Side-chain changes in a minibinder for a phosphopantetheine-binding protein

The starting design was a helical minibinder of 86 residues, modelled with its first and third helices against a phosphopantetheine-binding protein from Actinomycetes.

Target sequence: MNAPPSTSEDRQLTVDALRRAVPGLVPEDLDDLADADPLRERLELDSLDFLAFAETLAATARVRIDETDYPDLATLGSCVAFLHRRRASTP

Starting design: MSRKERREEAYKGIPLARVERLIEILEEISKEIQELIEILEKAGISEEEREKLIKAANGAEFMNQALIDDLKRIAEFIKREAEENN

Predicted structure:
């Protein structure tokens, strides 16, 4: 609602990274995902799925993601906020 | 085969007692990490260093919880399969 226009791109990057990194996710898995839903629990990602997601997101969004950043990737909304901050400051 | 079914096939043969013991150990590690964070909040260090160290501790706790979740899924599968195969 209050997100700036570039938020939709950040959301799409996050959704695309989930699809790429986690084989077997289907569109229905993502259709009803709320911004506050915990990604690991809602999508039943194991730790390897999450690590693949984080690596894929870093590559496709062209941002650096360290382990200390992982708590910021807990939900769709927090991923969008994280990307907004990091893509705005990326050299 | 679904992603869940493929993952659950790998769980077969894992002894429940080992999984539950590891969960208990990891939950104790979680308590130690939280104690570390409380120590860092009170430490006589710069705000910049405090923020960096607490962020690292939170990152470690995030992954510790992810592993606990993995093991709980394994334990739940083993228990459910025993009930369904009886």

The binder's first helix presented Arg3 and Arg7 to an acidic stretch of the target running from Glu44 to Asp49. Its third helix placed Phe62 and Met63 around the target's Phe50 and Tyr70, with charged residues to either side. All structures and changes in binding described here came from computer prediction, and none was measured. Each mutant was made from, and compared with, the best design up to that point, called the working design.

Arg7Gln replaced a binder arginine that formed a salt bridge with the target's Asp49, lay against Asp46 and hydrogen-bonded to the Glu44 backbone. The mutation was predicted to be harmful. Glutamine only grazed Asp46, and the binder's Asp69 now lay near the like-charged target Glu41. The likely cost was a positive charge withdrawn from an acidic patch with nothing to replace it.

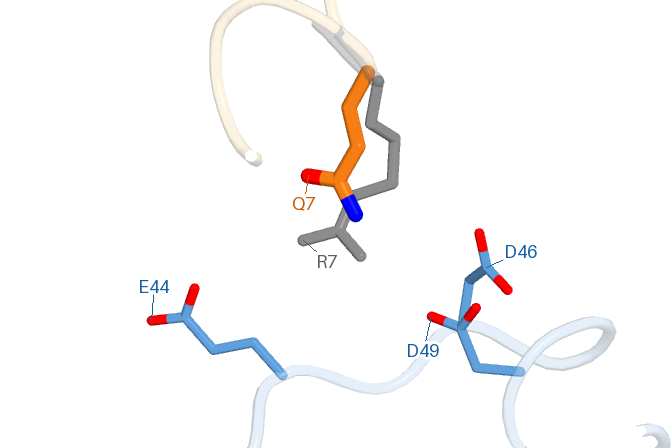
Arg7Gln beside target Glu44, Asp46 and Asp49, with the old side chain in gray, the new one in orange and target residues in blue. Each close-up shows one of several predicted models, with close polar atoms joined by dashes; a bond that most other predictions lack is treated as absent in the text.

Asp69Asn neutralized the binder aspartate that paired with the target's Arg40. This too was predicted to be harmful. Asparagine made no lasting contact despite its similar size, which suggested that the charge had held the pair together.

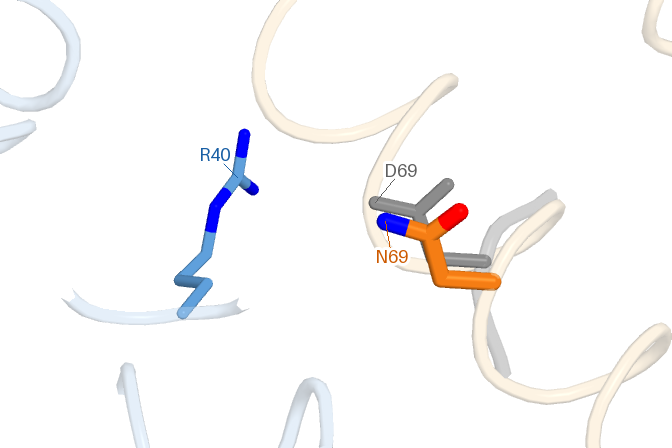
Asp69Asn and target Arg40.

The binder's Asp70, changed next in Asp70Thr, rested against the target's Asp46 and Ser47 and hydrogen-bonded to both the backbone and side chain of that serine. The substitution was predicted to be very harmful, and no reliable binding arrangement emerged. A carboxylate can accept several hydrogen bonds at once, a role that threonine's single hydroxyl probably could not fill.

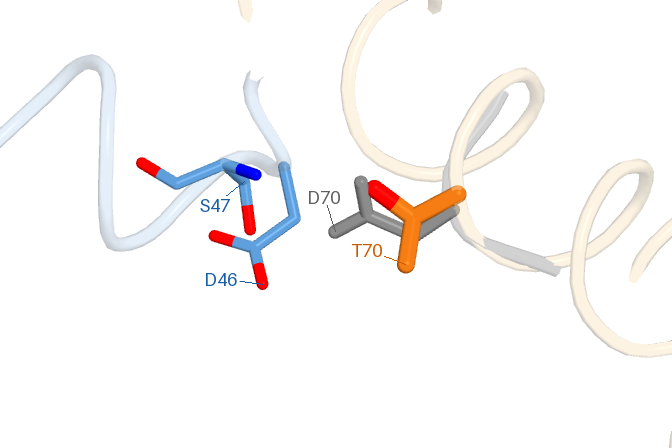
Asp70Thr near target Asp46 and Ser47, with the mutant overlaid on the earlier design's pose.

Ala66Tyr enlarged a third-helix residue that had touched only the target's Arg40. It was predicted to be helpful, and the mutant became the working design. Tyrosine kept that contact and also reached target Leu45, Asp46, Ser47 and Phe50. Its ring apparently filled space that alanine had left empty, and its hydroxyl may have suited the partly polar surroundings.

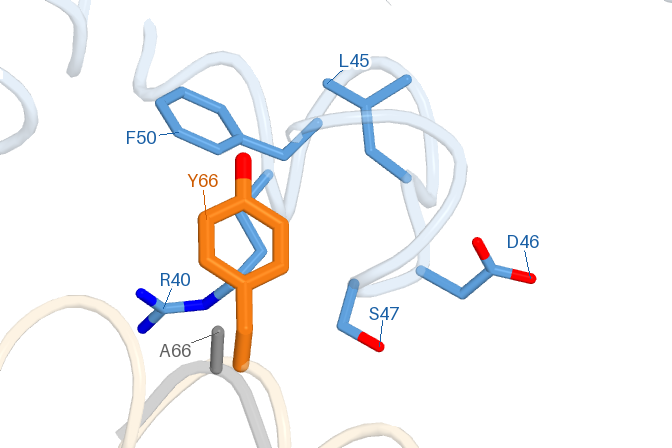
Ala66Tyr among target Arg40, Leu45, Asp46, Ser47 and Phe50.

Arg73Tyr exchanged a binder arginine that hydrogen-bonded to the backbone of the target's Leu45. The prediction was that this would be harmful. The tyrosine found no stable partner, and a new contact between binder Lys4 and target Glu44 did not make up the difference. A rigid ring was presumably less able than a long, flexible arginine to reach the loop.

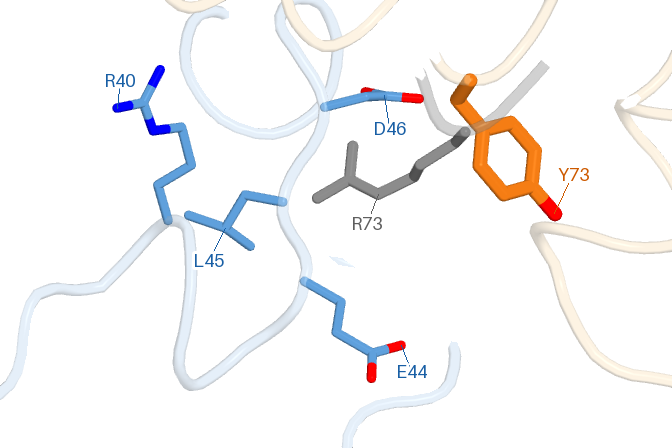
Arg73Tyr near target Arg40, Glu44, Leu45 and Asp46.

Lys55Glu and Tyr66Asp were introduced together. The binder's Lys55 had touched the target's Thr68 and paired with its Asp69, close to its Arg86, while Tyr66 occupied the site between target Arg40 and Phe50. The pair was predicted to be severely harmful, leaving the complex without a dependable model. Each mutation brought negative charge toward a target aspartate, and one also removed a ring, so either could have been responsible.

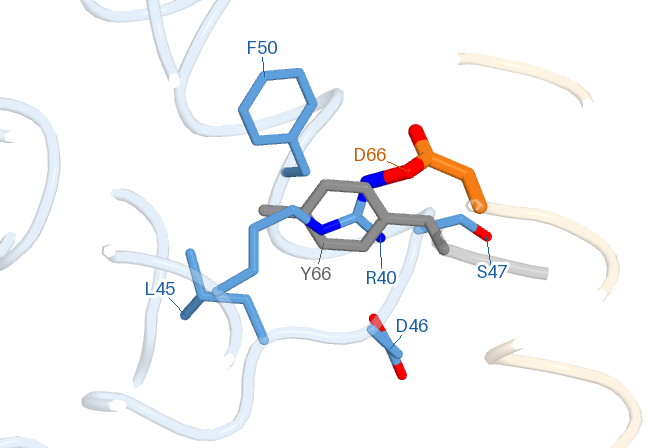
Tyr66Asp with target Arg40, Leu45, Asp46, Ser47 and Phe50.

Arg7Tyr returned to the first helix, where the working design's arginine formed salt bridges with target Asp46 and Asp49. This change was predicted to be harmless, but offered no gain and was not kept. Tyrosine merely brushed Asp46, while the binder's Arg3 and Arg6 both formed new salt bridges to it. Binder Met63 lost contact with target Leu51, and binder Asp70 no longer rested on Asp46, though their like charges stayed close. The neighbouring arginines may have compensated for Arg7, as they had not in the glutamine mutant.

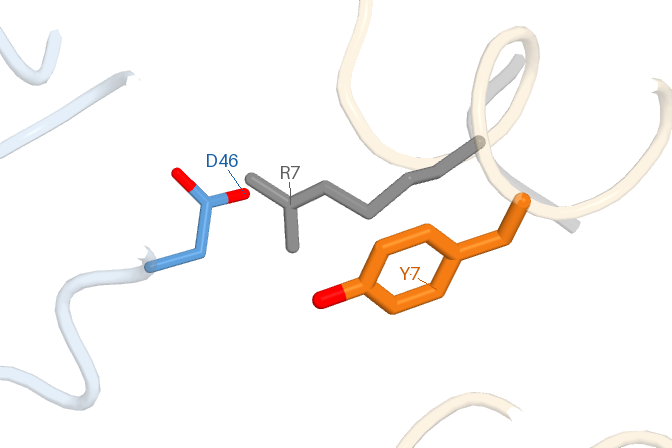
Arg7Tyr and target Asp46, with the old binder overlaid on the new pose.

The combination of Arg7Leu and Tyr66Leu altered both the arginine paired with target Asp46 and Asp49 and the ring beside target Phe50. It was predicted to be strongly harmful, and the binder could not be placed with confidence. Leucine offers neither arginine's charge nor tyrosine's reach, but the two effects could not be separated.

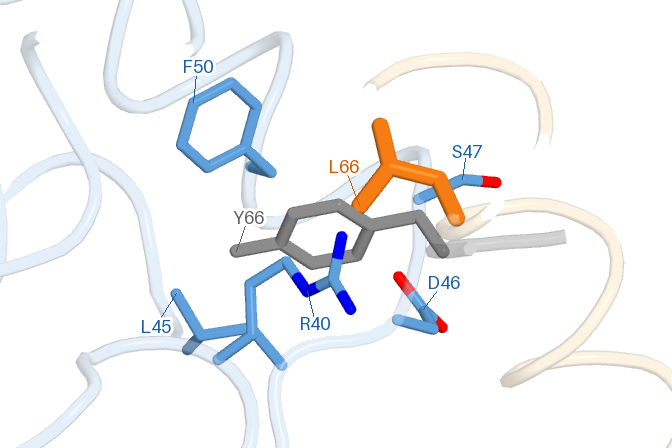
Tyr66Leu with target Arg40, Leu45, Asp46, Ser47 and Phe50.

Arg3Gln was coupled with Gln65Pro. In the binder, Arg3 had bonded to the target's Glu44 backbone and paired with Asp49, whereas Gln65 scarcely reached target Arg40. Together they were predicted to be harmful. Gln3 made no persistent contact, Pro65 settled against Arg40, and binder Met63 gained target Ser47, but binder Lys55 lost all its contacts. The missing charge could explain the result, as could distortion of the third helix by proline.

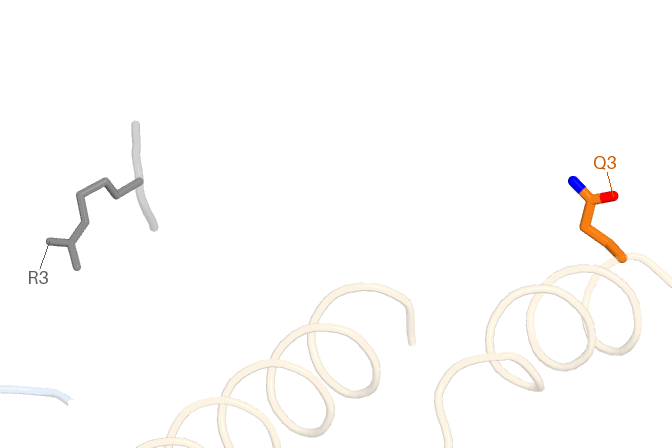
Arg3Gln, with the old binder overlaid on the new pose and no target residue near enough to be drawn.

Arg7Ile with Arg73Tyr replaced the binder's links to target Asp46 and Asp49 and to the Leu45 backbone. A harmful effect was predicted. Neither new side chain engaged the target consistently. Since Arg73Tyr had been unfavorable alone, the isoleucine's share was uncertain.

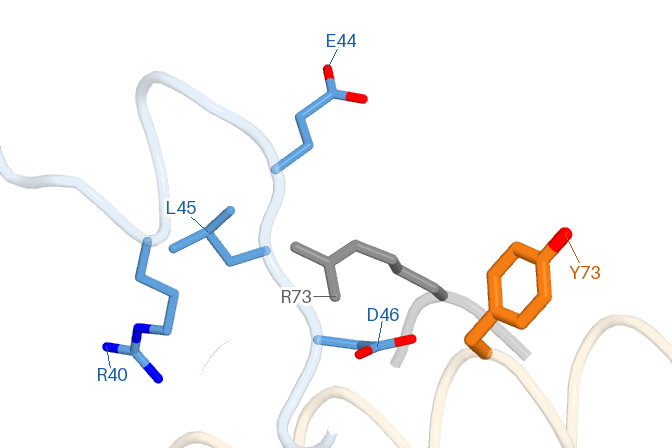
Arg73Tyr near target Arg40, Glu44, Leu45 and Asp46.

Another mutant joined Arg3Lys to Tyr66Asp, changing an arginine held by the target's Glu44 backbone and Asp49, and the ring lying between target Arg40 and Phe50. It was predicted to be very harmful and yielded no trustworthy complex. Aspartate at position 66 had now featured in two large losses, consistent with poor packing and repulsion from target Asp46, although it was never tested alone.

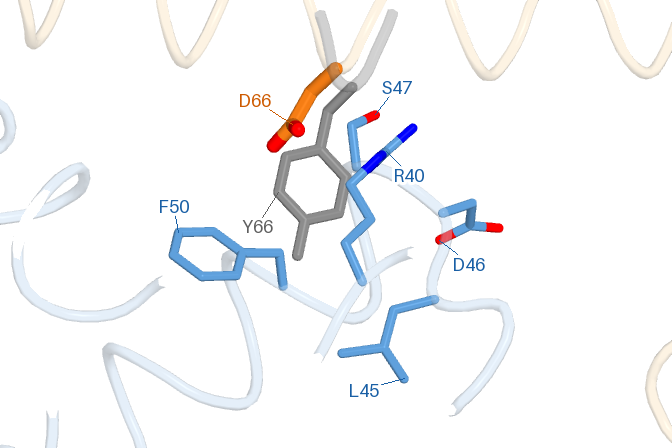
Tyr66Asp with target Arg40, Leu45, Asp46, Ser47 and Phe50.

Arg3Lys was then paired with Met63Lys. Besides that same arginine, this changed a binder methionine nestled against the target's Phe50, Leu51 and Tyr70. The result was predicted to be severely harmful, with the binder's position unresolved. Burying a charge among nonpolar groups was a plausible cause, but lysine at position 3 also offered fewer hydrogen-bond donors than arginine.

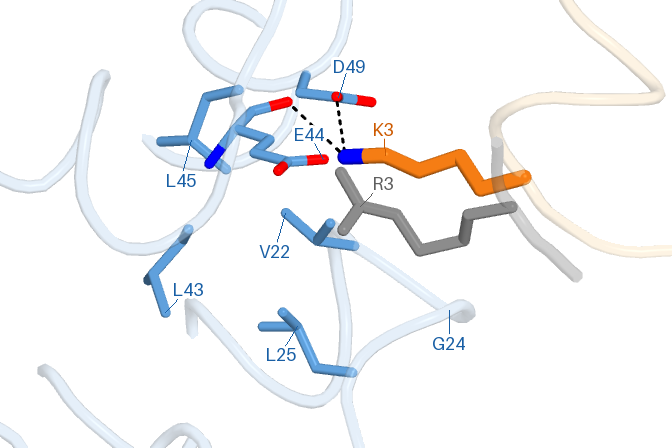
Arg3Lys near target Val22, Leu43, Glu44 and Asp49.

Phe62Tyr added a hydroxyl to the binder ring that lay on the target's Phe50, Tyr70, Pro71 and Ala74. Predicted to be harmless but no better, it left the working design unchanged. Tyrosine touched the same residues, suggesting that the ring did the work and the hydroxyl added little.

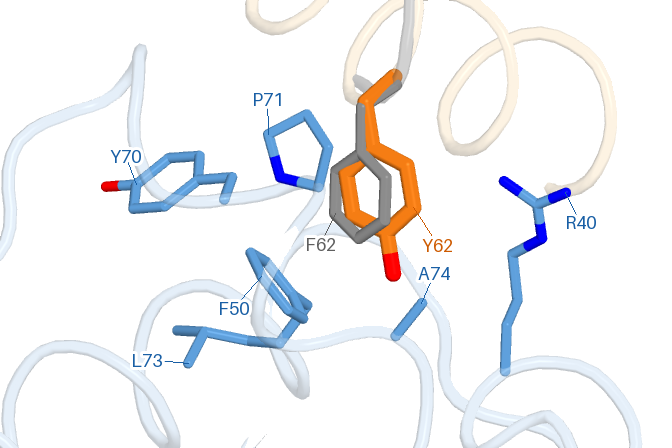
Phe62Tyr beside target Phe50, Tyr70, Pro71 and Ala74.

Lys55Arg and Ala60Ile changed the binder lysine that met target Thr68 and Asp69, along with an alanine that had no regular target contact. The pair was predicted to be helpful, and both were carried forward. Arg55 remained near the target's Arg86 and kept the salt bridge to its Asp69, while adding another to Asp72 and a hydrogen bond to the Thr68 backbone. Arginine's broader charged group offered a likely explanation, although Ile60, still clear of the target, might have contributed through the binder's fold.

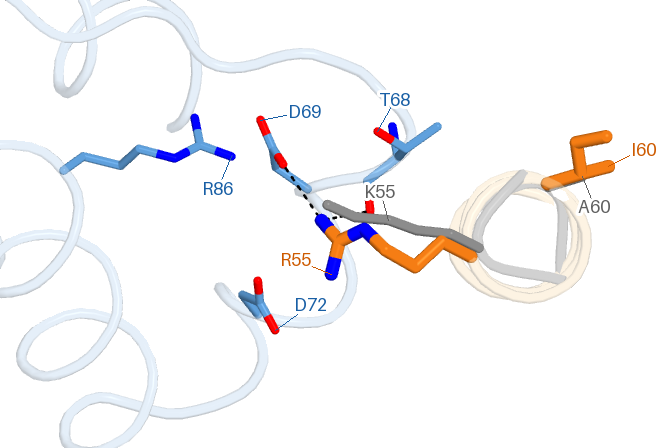
Lys55Arg and Ala60Ile, shown with target Thr68, Asp69, Asp72 and Arg86.

Arg55Tyr with Asp70Leu replaced that arginine, with its links to target Thr68, Asp69 and Asp72, and the binder aspartate bonded to target Ser47. The mutant was predicted to be strongly harmful, and its placement was unreliable. Leucine's side chain cannot hydrogen-bond, so the outcome fitted the earlier threonine result, though the lost charge at position 55 may also have mattered.

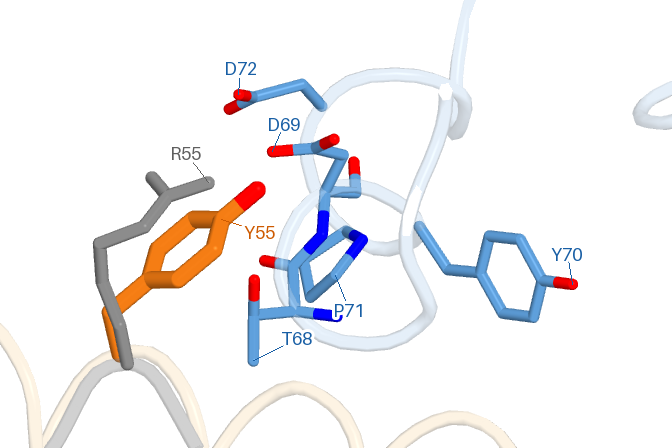
Arg55Tyr near target Thr68, Asp69 and Asp72, with the mutant overlaid on the earlier design's pose.

Arg3Lys was also combined with Asp70Leu. By now the binder's Arg3 touched target Pro23 and Gly24, bonded to the Leu43 and Glu44 backbone and paired with Asp49, while its Asp70 still held target Ser47. These mutations were predicted to be very harmful, giving no convincing bound structure. Losing the serine bonds might have sufficed, so the effect of lysine itself remained unknown.

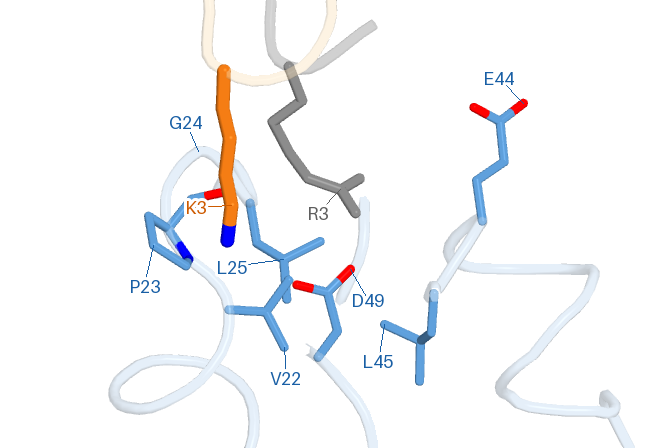
Arg3Lys near target Val22, Pro23, Gly24, Glu44 and Asp49, with the mutant overlaid on the earlier design's pose.

Met63Phe and Leu71Ala altered the binder methionine lying against target Phe50, Leu51 and Tyr70, and a leucine with no sustained target contact. They were predicted to be helpful and entered the working design together. Phe63 preserved those contacts and added target Ser47, while Ala71 remained out of contact. A rigid aromatic ring may have fitted this nonpolar patch more closely, but an indirect contribution from alanine could not be excluded.

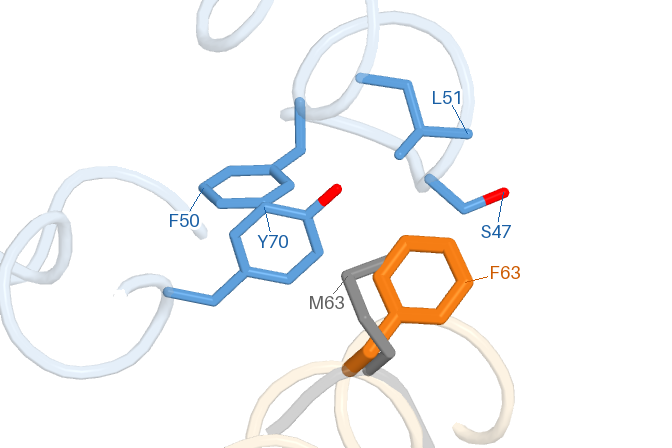
Met63Phe among target Ser47, Phe50, Leu51 and Tyr70.

Tyr66Met with Arg73Tyr replaced the binder ring spanning target Arg40, Leu45, Asp46, Ser47 and Phe50, and an arginine that now only skimmed the Glu44 to Asp46 loop. The combination was predicted to be severely harmful. Met66 no longer reached Leu45 or Asp46, and Tyr73 found no partner. Binder Arg3 also lost target Pro23, and binder Phe63 lost Phe50. Arg73Tyr alone had cost less in an earlier design, so poorer filling at position 66 probably added to the loss.

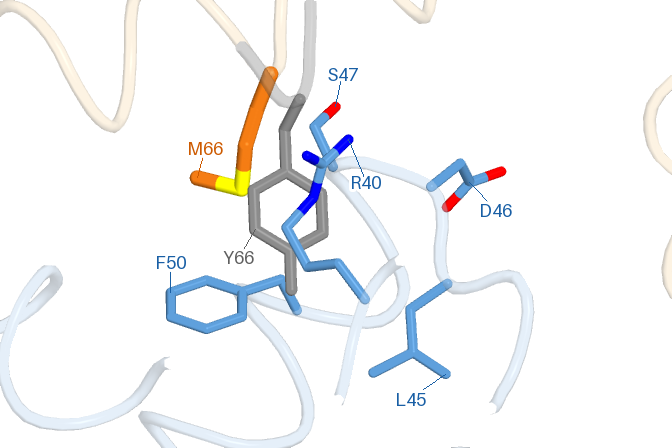
Tyr66Met with target Arg40, Leu45, Asp46, Ser47 and Phe50.

The best design overall therefore carried Lys55Arg, Ala60Ile, Met63Phe, Ala66Tyr and Leu71Ala. Its interface was modelled with confidence, and it was predicted to bind far better than the starting design.

Final design: MSRKERREEAYKGIPLARVERLIEILEEISKEIQELIEILEKAGISEEEREKLIRAANGIEFFNQYLIDDAKRIAEFIKREAEENN

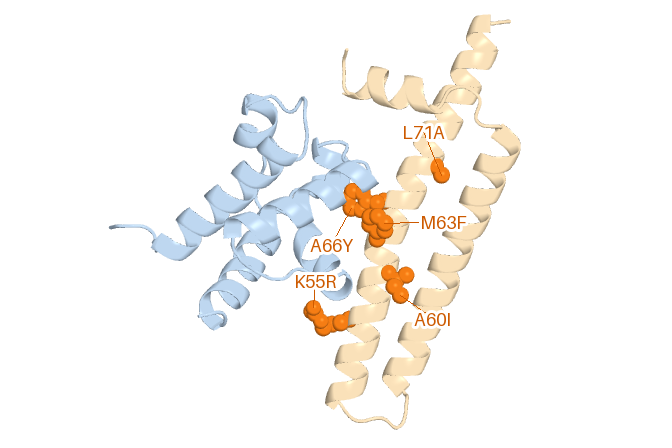
The whole final complex, with the target in pale blue, the binder in pale orange and side chains that differ from the start as orange spheres.

The predictions favored an aromatic centre around the target's Phe50: phenylalanine or tyrosine at binder position 62, phenylalanine at 63 and tyrosine at 66. Around it they favored aspartate at binder position 70 to hydrogen-bond with target Ser47, and aspartate at 69 to pair with target Arg40. Arginine was preferred at binder positions 3 and 73, facing the target's acidic loop, and at 55, facing its Asp69 and Asp72, while position 7 accepted arginine or tyrosine. The evidence for positions 3, 55 and 63 came only from paired mutations. The changes to avoid, on these predictions, were removing either binder aspartate or Arg73 and, less certainly, placing charge or a smaller side chain in the aromatic centre, negative charge at position 55, or proline within the third helix.